Substitutions in a minibinder against adenylyl-sulfate kinase

The target is adenylyl-sulfate kinase: MKHPPASAVFWLMGLPASGKTTLARRLLAHLQHEHRDCVLYDADEQRATGILRDLGWSPEDRIATIEALAHAALRHPIGIVTLVTSTPAERQLAADLLGERLHLIHVRAPEQLRHARDALRPTPAYRPTPAPDAPELSWTDPEHPALTLDTTAPLGLSEKAICSFADNVLRRRTVP

The starting design is a 70-residue minibinder: FKLLTAEEQARIIQEHKNADVDEFEDYAAELFDKYAEQYPEEVKPGTKAHEELRVNMIDLINGFKEAKAQ

All structures here are computed, as are the effects on binding, and none has been tested by experiment.

The first design makes E37D in the binder's second helix, where the glutamate only grazes target Q112. The predicted grip loosens, so the starting design remains the parent, the best design so far and the base for the next substitution. The variant cannot be placed reliably on the target, and so faint an original contact does little to explain the loss.

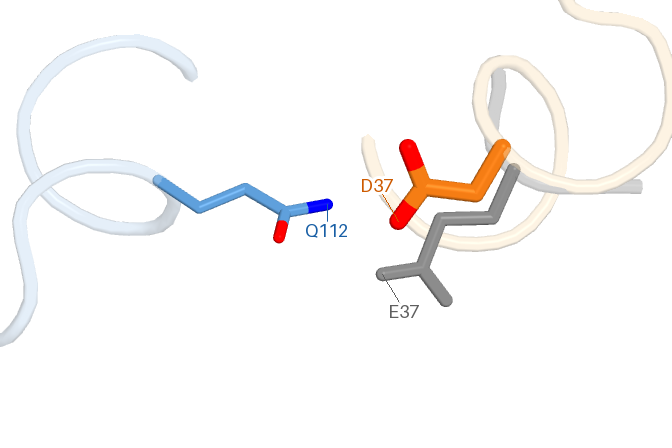
E37D near target Q112, laid onto the parent's pose, with the old side chain gray, the new one orange and target residues blue. Each close-up shows one of several predicted models, with close polar atoms joined by dashes; the text counts only contacts that most of the models share.

R54L, in the third helix, replaces an arginine that hydrogen bonds to the backbone of target A119. It severely impairs predicted binding, and no dependable pose emerges. A leucine side chain cannot donate a hydrogen bond, which is the likely cause.

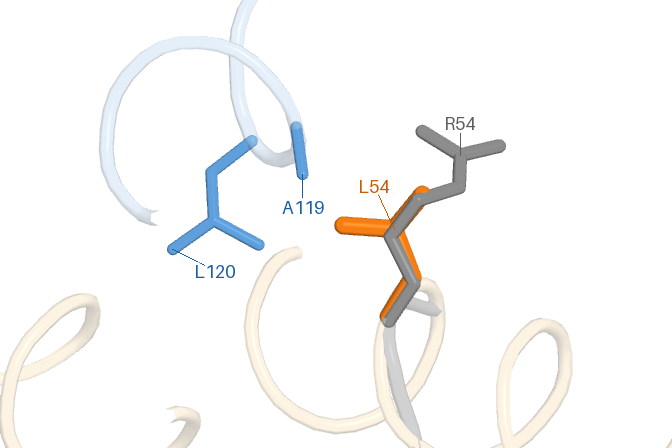
R54L on the parent's pose, with target A119 and L120.

E23Q changes a second-helix glutamate that rests against target L155. It yields a binder expected to grip less firmly than the parent. Where the glutamine sits is uncertain, but since its size is nearly the same, the lost negative charge may be what matters.

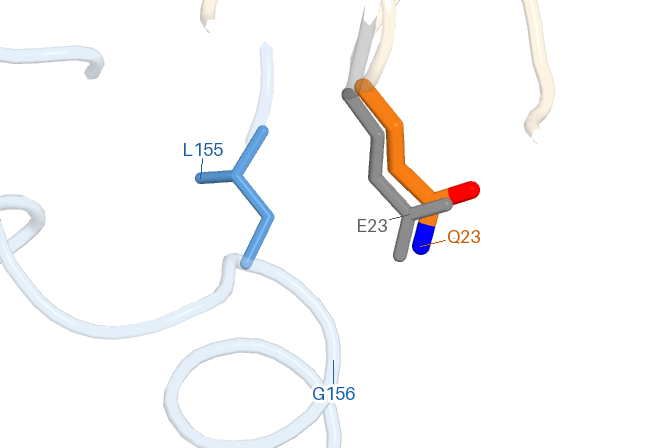
E23Q with target L155 and G156.

Next door, D22Y replaces an aspartate lying against target T22. The modeled grip slackens. The docking is unresolved, so we can only suppose that the ring is too bulky here or that the acid is missed near target R26.

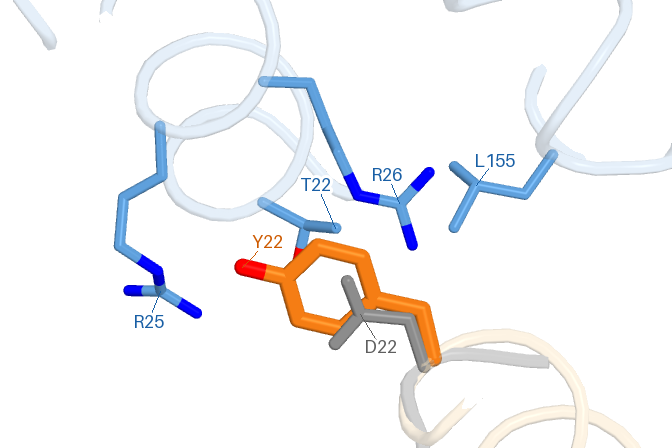
D22Y on the parent's pose, with target T22, R25, R26 and L155.

R54N returns to the arginine that bonds to the backbone of target A119. This substitution greatly weakens computed binding and leaves the binder's placement in doubt. Asparagine can donate a hydrogen bond but is much shorter. Taken with leucine, it suggests that the position needs both a donor and the length to deliver it.

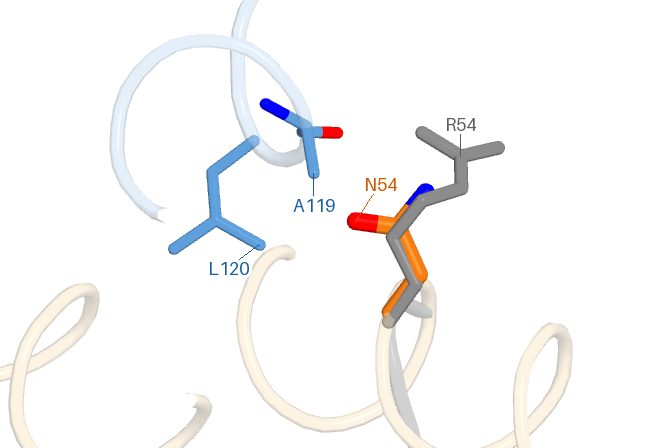
R54N on the parent's pose, with target A119 and L120.

D26A changes the second-helix aspartate that forms a salt bridge with target R117. The resulting binder is predicted to hold far less firmly than the parent. No trustworthy pose is found, but alanine cannot pair with arginine, so the bridge is probably an important anchor.

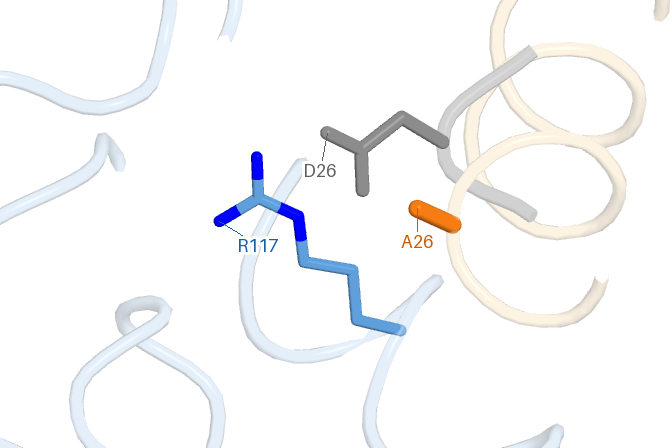
D26A with target R117.

One helical turn along, E30H replaces a glutamate that just brushes target L113. The predicted grip tightens greatly, and this design becomes the parent. The histidine lies against L113 and hydrogen bonds to the backbone of target T152, in a loop, while binder D33 gains a backbone hydrogen bond with target Q112. The ring seems to suit a spot that is part hydrophobic and part polar, offering a flat face to the leucine and a nitrogen to the backbone.

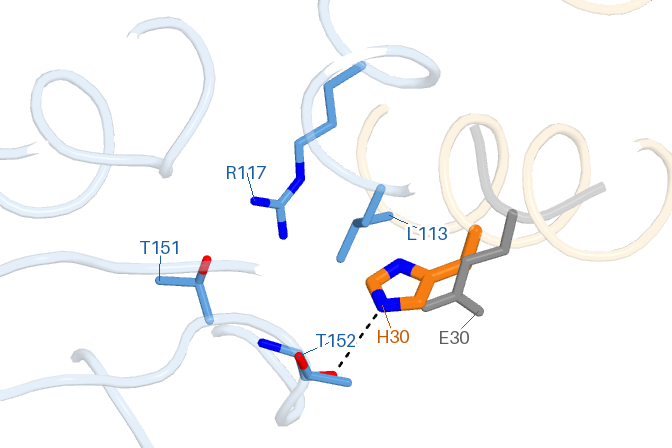
E30H with target L113, R117, T151 and T152.

With H30 in place, M57L changes a third-helix methionine that leans on target L120. It makes little difference to predicted binding and is not kept. The shorter leucine scarcely reaches L120, so close contact from this position appears dispensable, perhaps because other binder residues also cover that side chain.

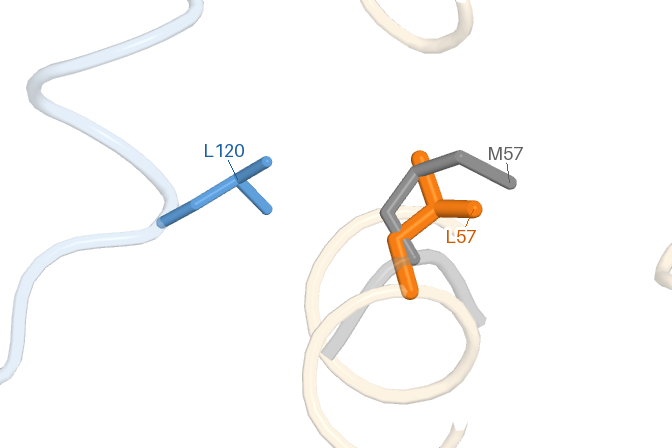
M57L with target L120.

D20Y replaces an aspartate in a binder loop that is salt-bridged to target R26. It gives a binder with a far weaker computed grip than the parent's. The model settles on no reliable arrangement. Losing the charge pair is the simplest explanation, though tyrosine's bulk could contribute.

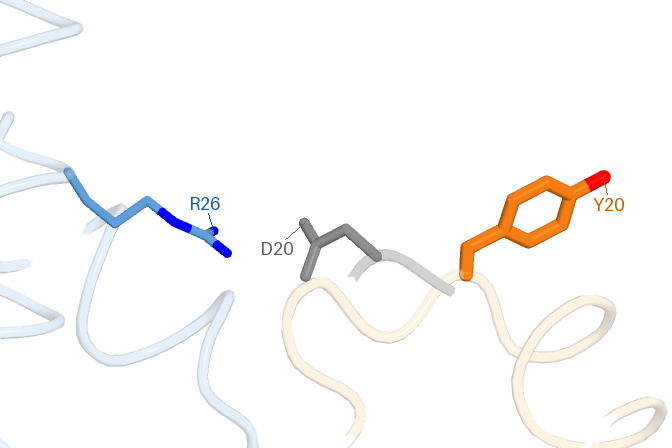
D20Y on the parent's pose, with target R26.

F32M changes a second-helix phenylalanine that sits against target A116, A119 and L120. The modeled grip neither tightens nor loosens appreciably, and the parent stays. Methionine keeps the contacts with A116 and L120, so a flexible hydrophobic chain apparently serves about as well as the ring.

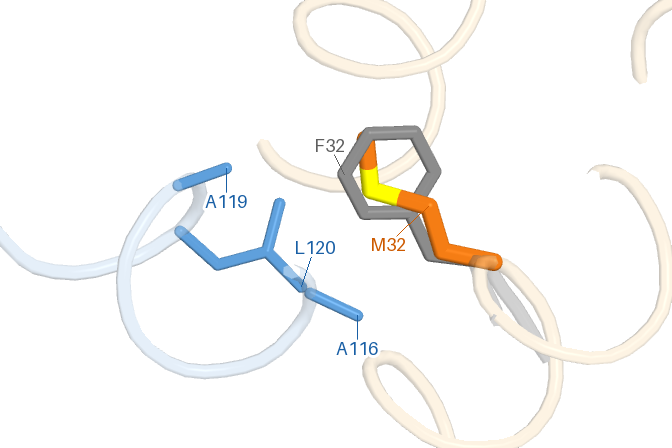
F32M with target A116, A119 and L120.

D33V replaces the neighboring aspartate, which hydrogen bonds with target Q112 and presses against both Q112 and L113. It improves predicted binding and joins H30 in the parent. Valine gives up the hydrogen bonds but stays in contact with both residues. A likely reading is that those bonds did not repay the cost of stripping water from a carboxylate, and that a nonpolar side chain better suits the target leucine.

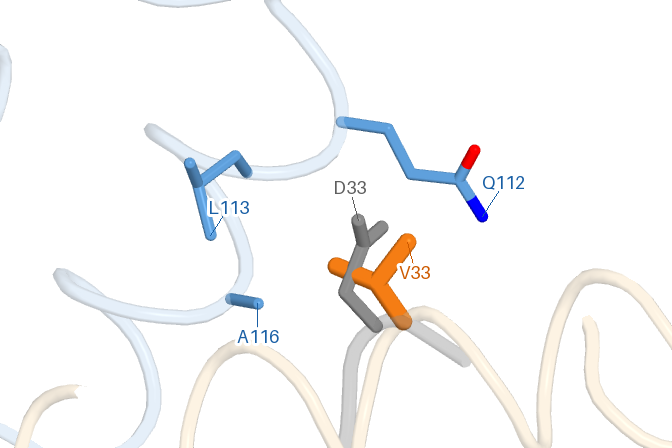
D33V with target Q112, L113 and A116.

F32V revisits the phenylalanine, which in this parent contacts target A116 and L120. It yields a binder predicted to grip about as firmly, and is not carried forward. Valine retains only the A116 contact. As with methionine, the result suggests that the aromatic ring is not essential.

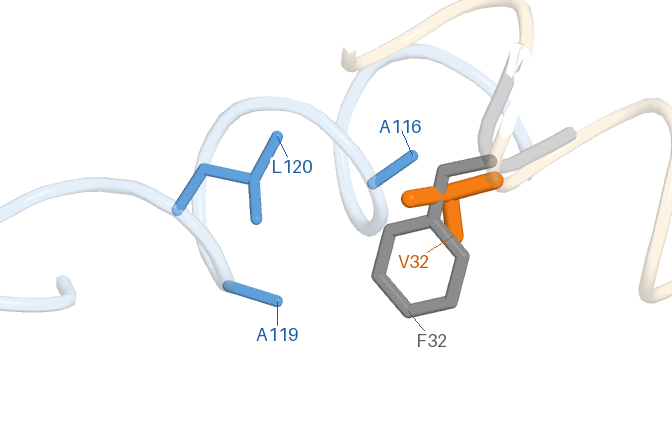
F32V with target A116, A119 and L120.

E37S changes the glutamate that skims target Q112. The computed grip is essentially unchanged, so the parent stands. Serine does form a hydrogen bond to Q112, but a bond at the edge of an interface may merely replace one made to water.

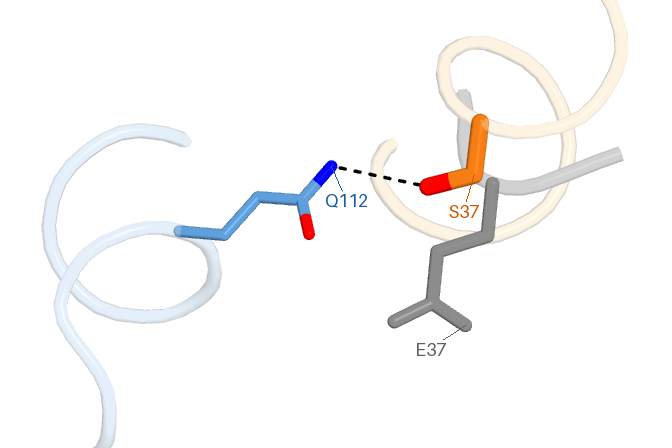
E37S with target Q112.

M57L is now made on the parent carrying H30 and V33, where the methionine still rests on target L120. Here it strengthens predicted binding and is kept. Once again leucine hardly meets L120, so the contacts do not explain the gain. The same substitution was neutral before D33V, which suggests that its value depends on the surrounding sequence.

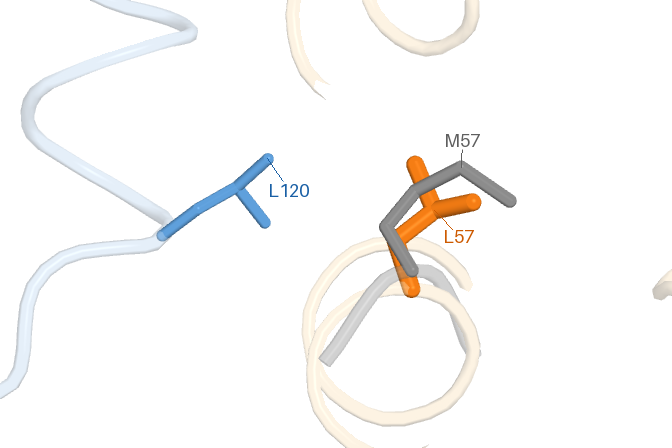
M57L with target L120.

E37Q replaces the glutamate still in glancing contact with target Q112. This binder is expected to hold about as firmly as the parent, which is retained. Like serine, glutamine hydrogen bonds to Q112 with no evident benefit. Neither length nor charge alone seems necessary here, and the loss with aspartate, on an earlier parent, remains unexplained.

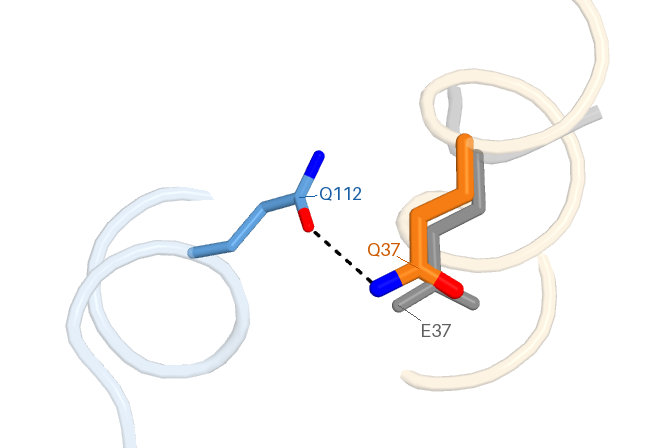
E37Q with target Q112.

D26P replaces the aspartate paired with target R117. The predicted grip loosens sharply, and the substitution is dropped. Proline makes no persistent contact with the target, and although binder L57 now settles against target L120, that does not compensate. Proline may also strain the helix, but alanine, which helices favor, fared badly too, so the missing salt bridge is the likely common cause.

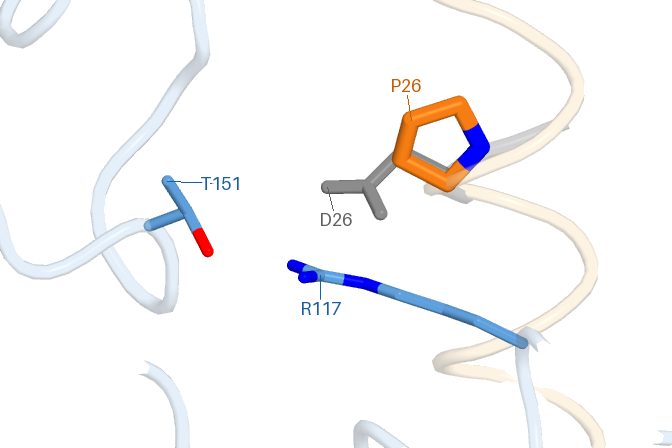
D26P with target R117 and T151.

The best design overall carries E30H, D33V and M57L. It is predicted to bind far better than the starting design, and its interface is modeled with confidence.

Its sequence is: FKLLTAEEQARIIQEHKNADVDEFEDYAAHLFVKYAEQYPEEVKPGTKAHEELRVNLIDLINGFKEAKAQ

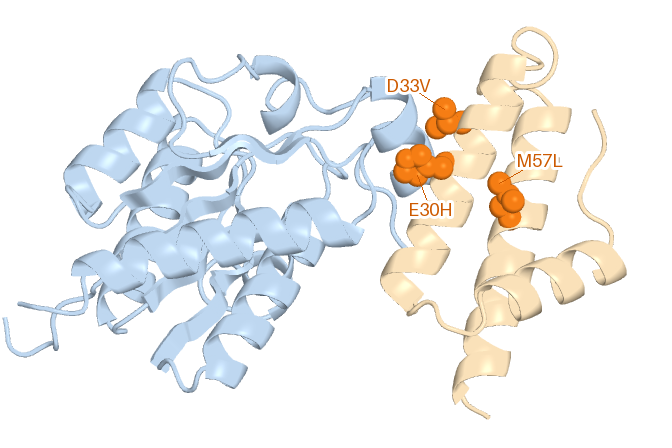
The whole final complex, with the target pale blue, the binder pale orange and the side chains that differ from the start as orange spheres.

Against this target, the predictions favor a binder that meets exposed arginines with acids. Binder D20 and D22 pair with target R26, and binder D26 with target R117. They also favor side chains that can reach the target's backbone: a long donor, arginine, at binder position 54 for target A119, and histidine at position 30, which bonds to target T152 while covering L113.

Along the target helix from Q112 to L120, the favored surface is largely nonpolar. Binder V33 lies against target Q112 and L113, binder A29 against target A116 and R117, and binder F32, I58 and I61 gather around target L120. Binder position 32 also accepts methionine or valine, leucine is preferred at 57 once V33 is present, and an added hydrogen bond from 37 brings no clear gain.

The models argue most strongly against removing the acid at binder position 20 or 26 and against trading R54 for a shorter side chain. On the evidence of the starting design, they also disfavor tyrosine at 22, glutamine at 23 and aspartate at 37.